Questions and answers on a nanobody against an Hpt domain-containing protein

What is the target? It is an Hpt domain-containing protein from Nitrospira sp., and the sequence shown may be only one domain of it. Hpt domains are typically helical bundles that pass phosphoryl groups along in bacterial signaling.

Target sequence: MSDMAPVTSSCGAGPIVVLVDSAFEPLIPKFMANRNKELATMTEALATSDFATIRQLAHGMKGVSGSYGFHAMTTIAGRMEEAAKVANGTSIRQDLLELASYLTRVEITYE

What is the binder? It is a nanobody, a single antibody domain that meets its target mainly through three loops, CDR1, CDR2 and CDR3. Its residues are numbered straight along the chain, not by an antibody scheme.

Starting binder sequence: QVQLQESGGGLVQAGGSLRLSCAASGNISSLDIMGWYRQAPGKEREFVAAITRGGTTLYADSVKGRFTISRDNAKNTVYLQMNSLKPEDTAVYYCASVVMPYWGQGTQVTVSS

Predicted structure:
Amino acid sequence: MSDMAPVTSSCGAGPIVVLVDSAFEPLIPKFMANRNKELATMTEALATSDFATIRQLAHGMKGVSGSYGFHAMTTIAGRMEEAAKVANGTSIRQDLLELASYLTRVEITYE
Amino acid sequence: QVQLQESGGGLVQAGGSLRLSCAASGNISSLDIMGWYRQAPGKEREFVAAITRGGTTLYADSVKGRFTISRDNAKNTVYLQMNSLKPEDTAVYYCASVVMPYWGQGTQVTVSS
Repeated sequence: MSDMAPVTSSCGAGPIVVLVDSAFEPLIPKFMANRNKELATMTEALATSDFATIRQLAHGMKGVSGSYGFHAMTTIAGRMEEAAKVANGTSIRQDLLELASYLTRVEITYE
Repeated sequence: QVQLQESGGGLVQAGGSLRLSCAASGNISSLDIMGWYRQAPGKEREFVAAITRGGTTLYADSVKGRFTISRDNAKNTVYLQMNSLKPEDTAVYYCASVVMPYWGQGTQVTVSS
């Protein structure tokens, strides 16, 4: 039910709490470092219209982010994967911007 | 871990320019993409610009054409050249790793009308 009205504007919303299984806590630094590398690589791939690379990385990001509880990242990565399949660079640029905005709001909580 | 130190903020008249700097130290291998964010009083932090280690840039629409992000990898430093400043650009500017939530302390930019 909550998926029917996605929040496309991140303005005005408070922090996004990400609930991460405490067993994953030692893995979080590497998980985040890998996401930084992936984002950089996708940003460079967009500049050269390398949509195959974007599709591959977005697919992997979608899978791994969901396992860690980063559900907004999963949603953004899924849209980016689909946009890459049809070479929609404008949509991919907006998804990268949305991902960057999302990260300003994340607060990790371990359970 | 990564430490980020911003500098270069200040008071400037509308239409003026400022150049912000962000020096990074520590585990620099996690800095493949770095960026600038800003937070105006009473508003949420918003994305401004990012740059990859290879020099590829990404800008928010509100600053595109006025701001230029650049990077000196040898010095582990990222810059934000801000031209044609408007009162709406008044904010605390933060340097950050875009994916990882490492933030500097922020530097105040005030643009007077």

Where does the starting binder sit? Mostly on helical surface. CDR1 and CDR3 lie near the target's Met32, Arg35, Asn36, Leu39 and Ala40. CDR2 reaches the target's Thr43 and Glu44 on one side and Leu96, Leu97 and Arg93 on the other. Framework residues of the binder touch the target's Ala13, Ala100 and Thr104. The site therefore mixes greasy patches with polar and charged residues.

How should the answers be read? The structures and the binding changes are all a model's predictions; nobody has observed them in an experiment. Each variant is compared with the running best, which at first is the starting binder.

1. Say we engineer T57A into the binder. Gain, loss, or no real change in binding? Prediction: Gain. The variant is predicted to bind better, and it becomes the running best. Residue 57 is in CDR2, but neither the old Thr57 nor the new Ala57 holds a steady contact with the target. The change swaps a small polar side chain for a smaller nonpolar one. The contacts do not explain the gain, so it teaches little about what the target's surface prefers.

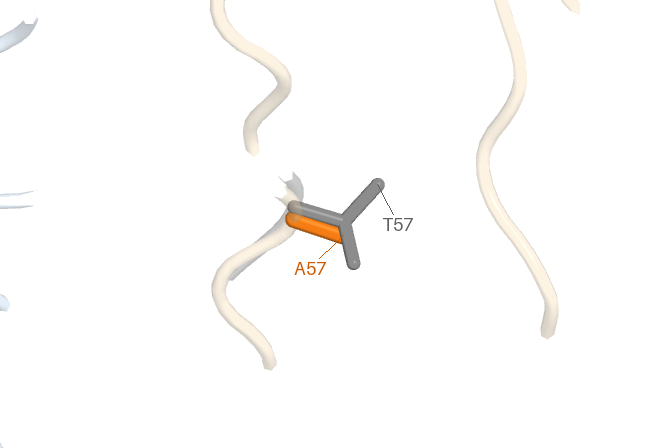
Close-up of T57A, with the old side chain in gray and the new one in orange; no target residue is close enough to be drawn in blue. Each close-up shows one of several predicted models, with close polar atoms joined by dashes; only those that persist from model to model count as bonds in the text.

2. We are deciding which designs to keep, so should the Y59W variant bind the target worse than the running best? Prediction: No, about the same. The running best stays as it is. Tyr59, in CDR2, uses its backbone to hydrogen-bond with the target's Arg93, and Trp59 keeps that bond. One large aromatic side chain replaces another. Probably the swap matters little because the listed contact belongs to the backbone, which both residues share.

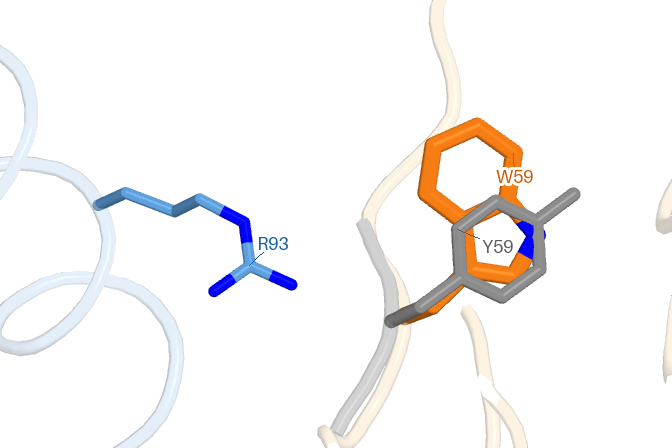
Close-up of Y59W, with the target's Arg93.

3. Suppose someone swaps in I33T and T56I together. Is that an upgrade for binding? Prediction: No, a large downgrade. The running best is kept. In it, Ile33 of CDR1 rests against the target's Leu39 and Ala40, while Thr56 of CDR2 lies against the target's Thr43 and Glu44. With both changes, the model no longer places the binder with confidence, so no new contacts can be read. Thr33 is smaller and more polar than isoleucine, which may suit the greasy Leu39 and Ala40 less well, but the pair does not show which change does the harm.

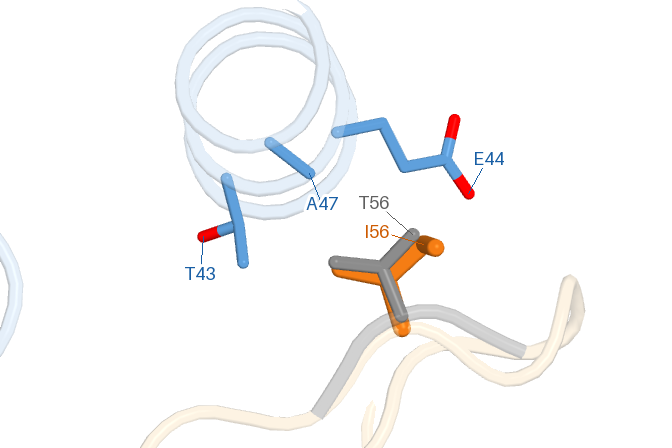
Close-up of T56I, with the target's Thr43, Glu44 and Ala47.

4. Weaker or stronger: the binder with D32P? Prediction: Neither. The variant is predicted to bind about as well as the running best, which does not change. Asp32 in CDR1 sits against the target's Lys37, an oppositely charged neighbor. Pro32 still touches Lys37 and also meets the target's Asn36. Elsewhere, the binder's Tyr37 loses its hydrogen bond to the backbone of the target's Ala100. The even result suggests that the negative charge at position 32 is not essential here.

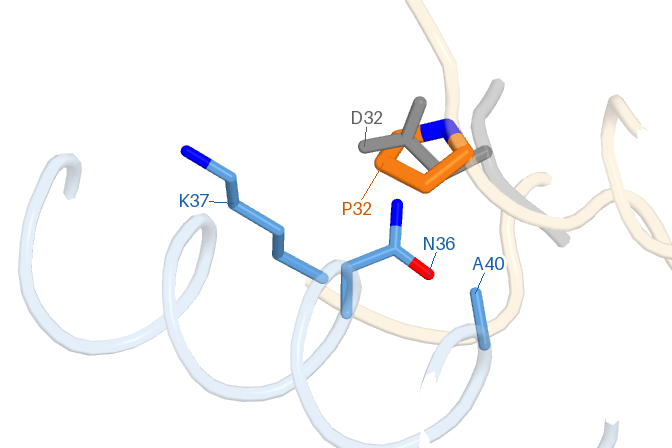
Close-up of D32P, with the target's Asn36, Lys37 and Ala40.

5. Say we engineer S30P into the binder. Gain, loss, or no real change in binding? Prediction: No real change. The running best carries on. Ser30, in CDR1, makes a backbone hydrogen bond to the target's Asn36. Pro30 loses it and keeps only a marginal contact with that residue. Since the predicted binding holds steady, this bond probably contributes little by itself.

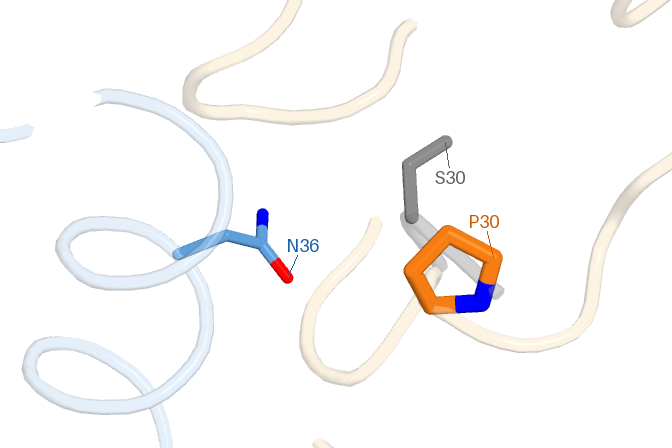
Close-up of S30P, with the target's Asn36.

6. Should the T56Y variant of the binder bind the target worse than the running best? Prediction: No, about the same. It does not replace the running best. Thr56, in CDR2, lies against the target's Thr43 and Glu44. The much larger Tyr56 stays with Glu44 but trades Thr43 for the target's Ala47. The likely reading is that one contact makes up for the other, so the added aromatic bulk is tolerated without being rewarded.

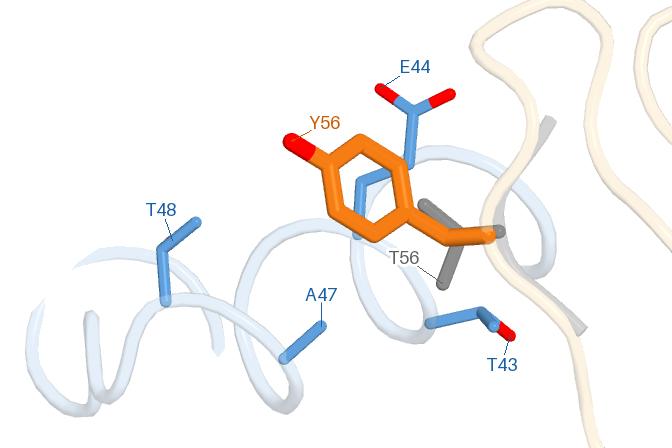
Close-up of T56Y, with the target's Thr43, Glu44, Ala47 and Thr48.

7. Suppose someone swaps in D32E and T52I together. Is that an upgrade for binding? Prediction: No, a downgrade. The running best stays. Asp32 touches the target's Lys37, whereas Glu32 touches the target's Asn36 instead. In CDR2, Thr52 contacts the target's Ala40, Thr43 and Glu44 and hydrogen-bonds to Glu44; Ile52 keeps only the Ala40 and Glu44 contacts. The binder's Gly54 and Thr56 also lose their hold on Glu44, and Val98 leaves the target's Leu39. Isoleucine has no hydroxyl to replace threonine's, a plausible part of the loss, though the two changes cannot be separated here.

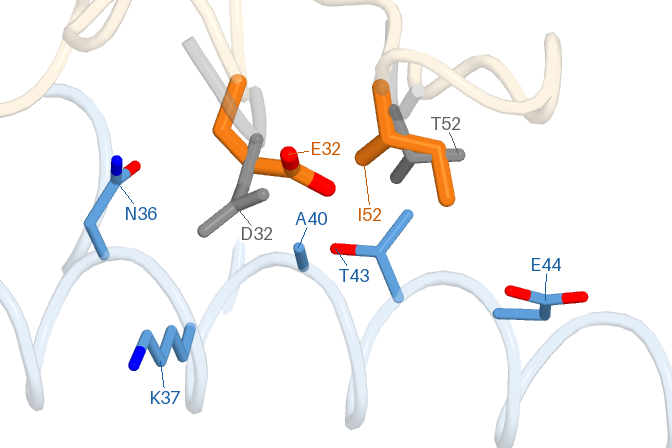
Close-up of T52I and D32E, with the target's Asn36, Lys37, Ala40, Thr43 and Glu44.

8. Weaker or stronger: the binder with I33Y? Prediction: Stronger. The variant is predicted to improve binding, and it becomes the running best. Ile33 rests on the target's Leu39 and Ala40. Tyr33 keeps both, adds contact and a hydrogen bond with the target's Thr43, and makes a backbone hydrogen bond to Asn36. Nearby, Val98 gains a backbone bond to Asn36 but leaves Leu39, while Met100 reaches the target's Ala33 and Asn36. Tyrosine probably suits this mixed spot because it pairs an aromatic ring with a polar hydroxyl.

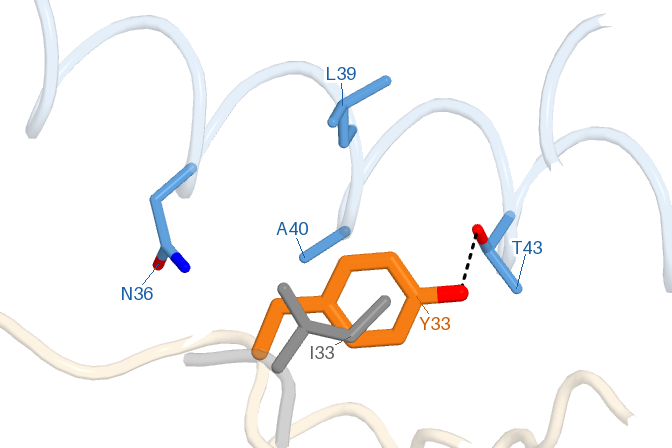
Close-up of I33Y, with the target's Asn36, Leu39, Ala40 and Thr43.

9. Say we engineer V98L into the binder. Gain, loss, or no real change in binding? Prediction: Loss. The variant is predicted to bind worse, so the running best stands. Val98, in CDR3, touches the target's Ala100 and makes a backbone hydrogen bond to the target's Asn36. Leu98 keeps the Ala100 contact but loses the bond, and the binder's Met100 lets go of the target's Ala33 and Asn36. Both side chains are greasy, so the larger size of leucine is the likelier problem.

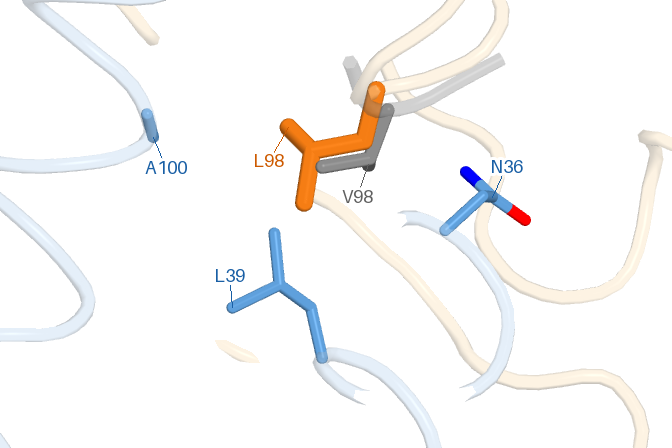
Close-up of V98L, with the target's Asn36, Leu39 and Ala100.

10. Should the L58F variant of the binder bind the target worse than the running best? Prediction: Yes, worse. The running best is unchanged. Leu58, in CDR2, rests against the target's Leu96 and Leu97. Phe58 keeps both and adds the target's Thr43 and Arg93, so its own contacts grow. Meanwhile, the binder's Gly54 loses its backbone hydrogen bond to the target's Glu44. Perhaps the bulkier ring disturbs its surroundings; in any case, more contact at one position does not guarantee a better prediction.

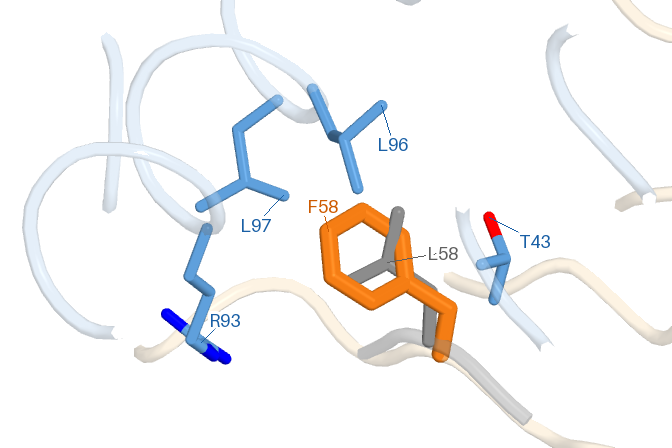
Close-up of L58F, with the target's Thr43, Arg93, Leu96 and Leu97.

11. Suppose someone swaps in T52V. Is that an upgrade for binding? Prediction: No, a downgrade. The running best remains. Thr52 touches the target's Ala40, Thr43 and Glu44 and hydrogen-bonds to Glu44. Val52 keeps all three contacts but not the bond. The whole binder also shifts: Tyr33 loses its contact and hydrogen bond with Thr43 and meets Ala100, Tyr37 drops its bond to the backbone of Ala100, Leu58 gains Thr43, and Val98 gains Asn36. Valine is close to threonine in size but lacks the hydroxyl, so the missing polar group is the likely cause.

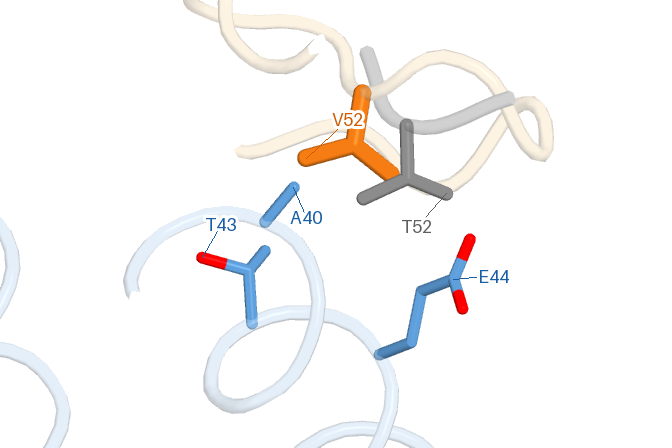
Close-up of T52V, with the target's Ala40, Thr43 and Glu44.

12. Weaker or stronger: the binder with Y59F? Prediction: Neither. The predicted binding is about the same, and the running best stays in place. Phe59 keeps the backbone hydrogen bond that Tyr59 makes to the target's Arg93. The only listed loss is elsewhere, where the binder's Met100 no longer touches the target's Asn36. Phenylalanine is tyrosine without the hydroxyl, so that group is probably not needed here, which agrees with the even result for tryptophan.

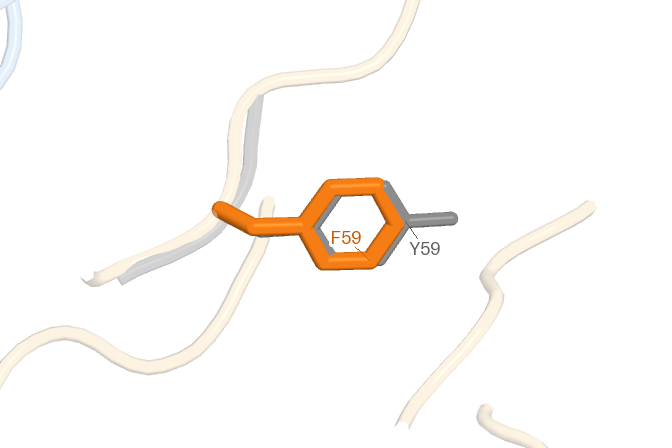
Close-up of Y59F; no target residue is close enough to be drawn.

13. Say we engineer V99A and M100L together into the binder. Gain, loss, or no real change in binding? Prediction: Gain. The variant is predicted to bind better and becomes the running best. Both residues are in CDR3. Val99 touches the target's Met32 and Arg35; the smaller Ala99 keeps Arg35 and meets the target's Leu103 instead of Met32. Leu100 holds the same three target residues as Met100 did: Met32, Ala33 and Asn36. Val98 loses its contact with Ala100. These contacts show no clear source for the gain, and the credit cannot be divided between the two changes.

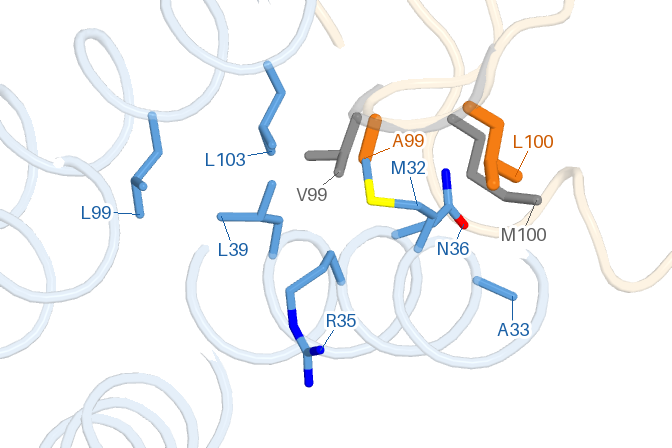
Close-up of V99A and M100L, with target residues including Met32, Ala33, Arg35, Asn36 and Leu103.

14. Should the V98Q variant of the binder bind the target worse than the running best? Prediction: Yes, far worse. The running best is kept. Gln98 retains the backbone hydrogen bond that Val98 makes to the target's Asn36, and the binder's Leu58 even gains contact with the target's Arg93. The listed contacts alone therefore do not account for so large a drop. A plausible reason is that glutamine's longer, polar side chain fits poorly where a compact, greasy one sat.

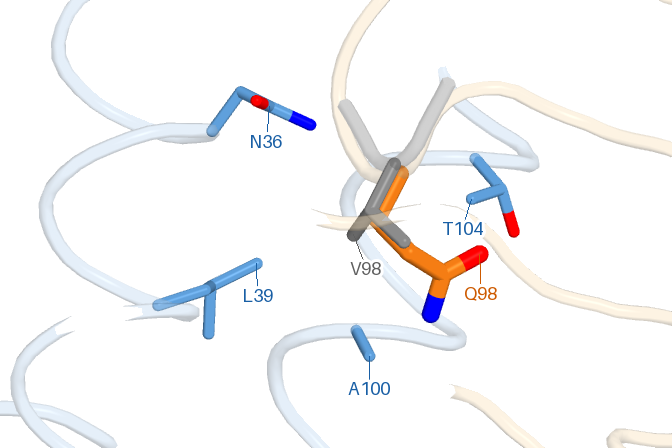
Close-up of V98Q, with the target's Asn36, Leu39, Ala100 and Thr104.

15. Suppose someone swaps in A99S. Is that an upgrade for binding? Prediction: No, more of a wash. The running best does not change. Ala99 touches the target's Arg35 and Leu103. Ser99 keeps Leu103, loses Arg35, and gains hydrogen bonds to the backbone of the target's Met32 and Asn36. Serine is small like alanine but polar; its new bonds may simply offset what is lost, including the cost of drawing a polar group out of water.

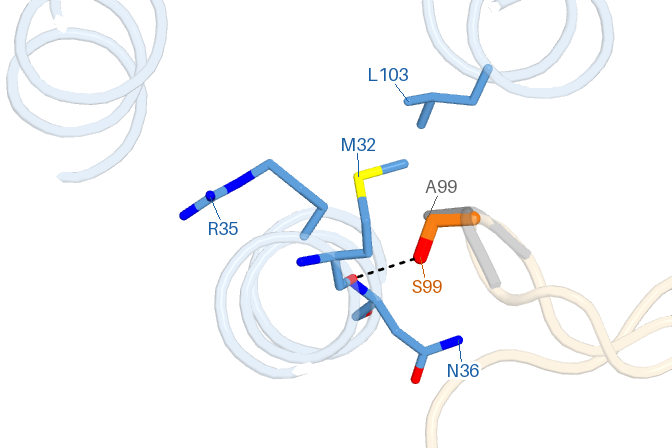
Close-up of A99S, with the target's Met32, Arg35, Asn36 and Leu103.

16. Weaker or stronger: the binder with S30Y? Prediction: Neither. The variant is predicted to match the running best, which stays. Ser30 has only a marginal contact with the target's Asn36 at this stage. Tyr30 is far larger and lies against the target's Ala33. One extra contact with a small alanine probably adds too little to matter, and position 30 again looks tolerant.

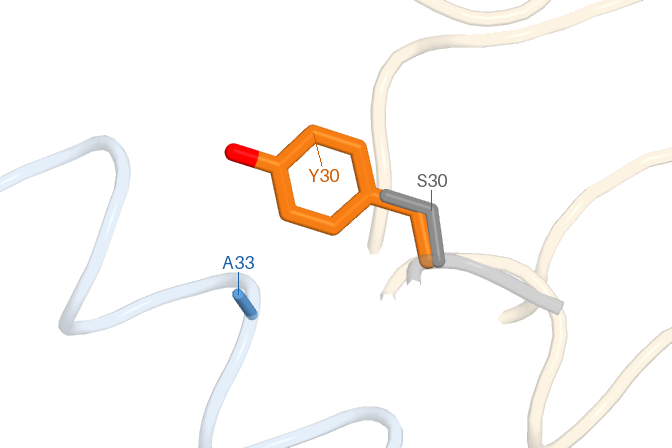
Close-up of S30Y, with the target's Ala33.

17. Say we engineer D32E and Y33R together into the binder. Gain, loss, or no real change in binding? Prediction: Loss, and a large one. The running best stands. Asp32 makes only slight contact with the target's Asn36, Lys37 and Ala40. Tyr33 does much more, touching Leu39, Ala40 and Thr43, with a hydrogen bond to Thr43 and a backbone bond to Asn36. The model finds no confident placement for the variant, so its new contacts are unknown. Arginine's charge may sit badly beside greasy Leu39 and Ala40, but the pair does not isolate it.

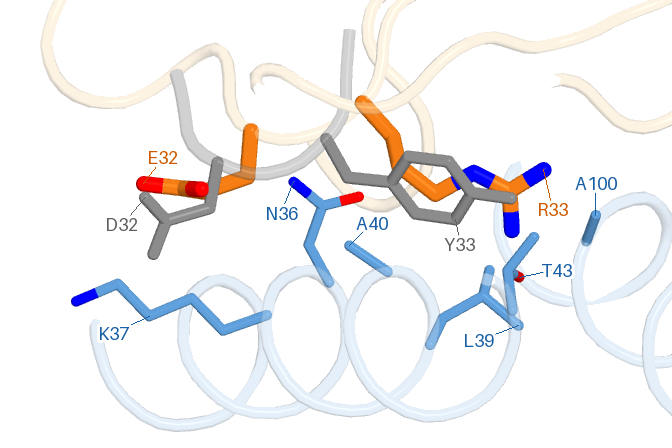
Close-up of Y33R and D32E, with target residues including Asn36, Lys37, Leu39, Ala40 and Thr43.

18. Should the variant carrying Y33H and G54D bind the target worse than the running best? Prediction: Yes, far worse. The running best is retained. Tyr33 brings the contacts just described, and Gly54 in CDR2 makes a backbone hydrogen bond to the target's Glu44. With both changes, the predicted placement again becomes unreliable. Asp54 would put a negative charge near the negative Glu44, a possible source of repulsion, but losing Tyr33 could matter as much.

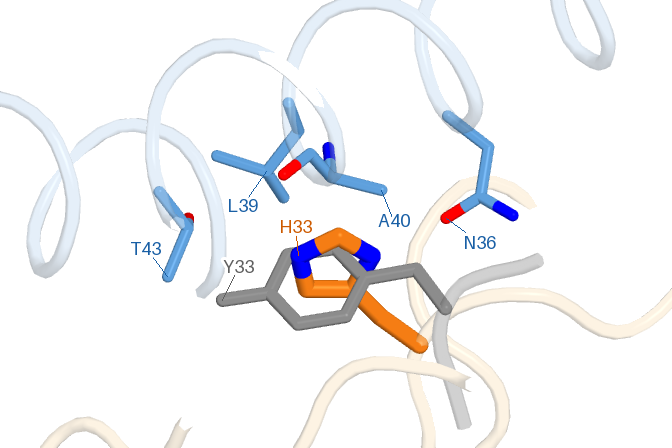
Close-up of Y33H, with the target's Asn36, Leu39, Ala40 and Thr43.

19. Suppose someone swaps in T52I and S97D together. Is that an upgrade for binding? Prediction: No, a large downgrade. The running best is unchanged. Thr52 touches Ala40, Thr43 and Glu44 and hydrogen-bonds to Glu44, while Ser97 in CDR3 hydrogen-bonds to the target's Asn36. No dependable arrangement is predicted for the variant. Isoleucine cannot replace threonine's hydroxyl, which fits the other losses at position 52, but the share due to Asp97 is unknown.

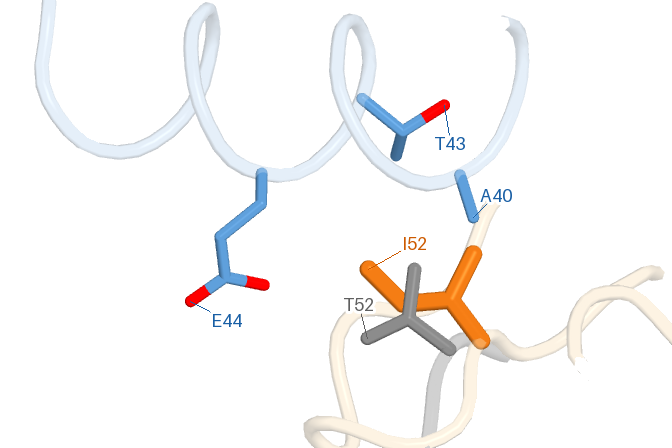
Close-up of T52I, with the target's Ala40, Thr43 and Glu44.

Which design is the overall best? It is the starting binder with T57A, I33Y, V99A and M100L, and it is predicted to bind far better than the start.

Final binder sequence: QVQLQESGGGLVQAGGSLRLSCAASGNISSLDYMGWYRQAPGKEREFVAAITRGGTALYADSVKGRFTISRDNAKNTVYLQMNSLKPEDTAVYYCASVALPYWGQGTQVTVSS

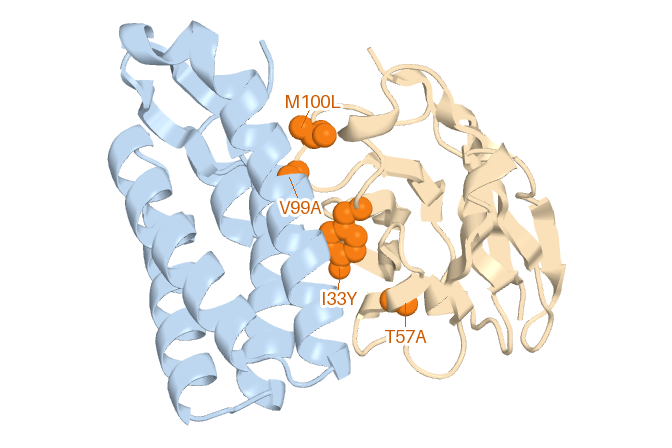
The whole final complex, with the target in pale blue, the binder in pale orange, and the side chains that differ from the start as orange spheres.

What does this target want from a binder? The predictions favor a tyrosine at position 33, where it can meet Leu39 and Ala40 and hydrogen-bond to Thr43. Both variants that replace this tyrosine fare far worse, though each carries a second change. At position 52 they favor threonine, whose hydroxyl reaches Glu44: valine alone is worse, and isoleucine appears only in losing pairs.

Which greasy positions need care? Position 98 favors compact valine over larger leucine and, much more strongly, over polar glutamine. Position 58 favors leucine against Leu96 and Leu97, with phenylalanine predicted to be worse. In CDR3, alanine at 99 with leucine at 100 is favored as a pair, and serine at 99 is tolerated.

Where is there freedom? Positions 30 and 59 accept quite different side chains with little predicted effect. Position 32 accepts proline, and position 56 accepts tyrosine. Alanine at 57 is favored for reasons the contacts do not reveal.

What is best avoided? The predictions advise against removing the hydroxyl at 52 or adding bulk or polarity at 98. They also urge caution with charge at 33, 54 and 97, where the evidence comes only from paired changes. Asp61, which forms a salt bridge with the target's Arg93, is sensible to keep, although no variant tests it.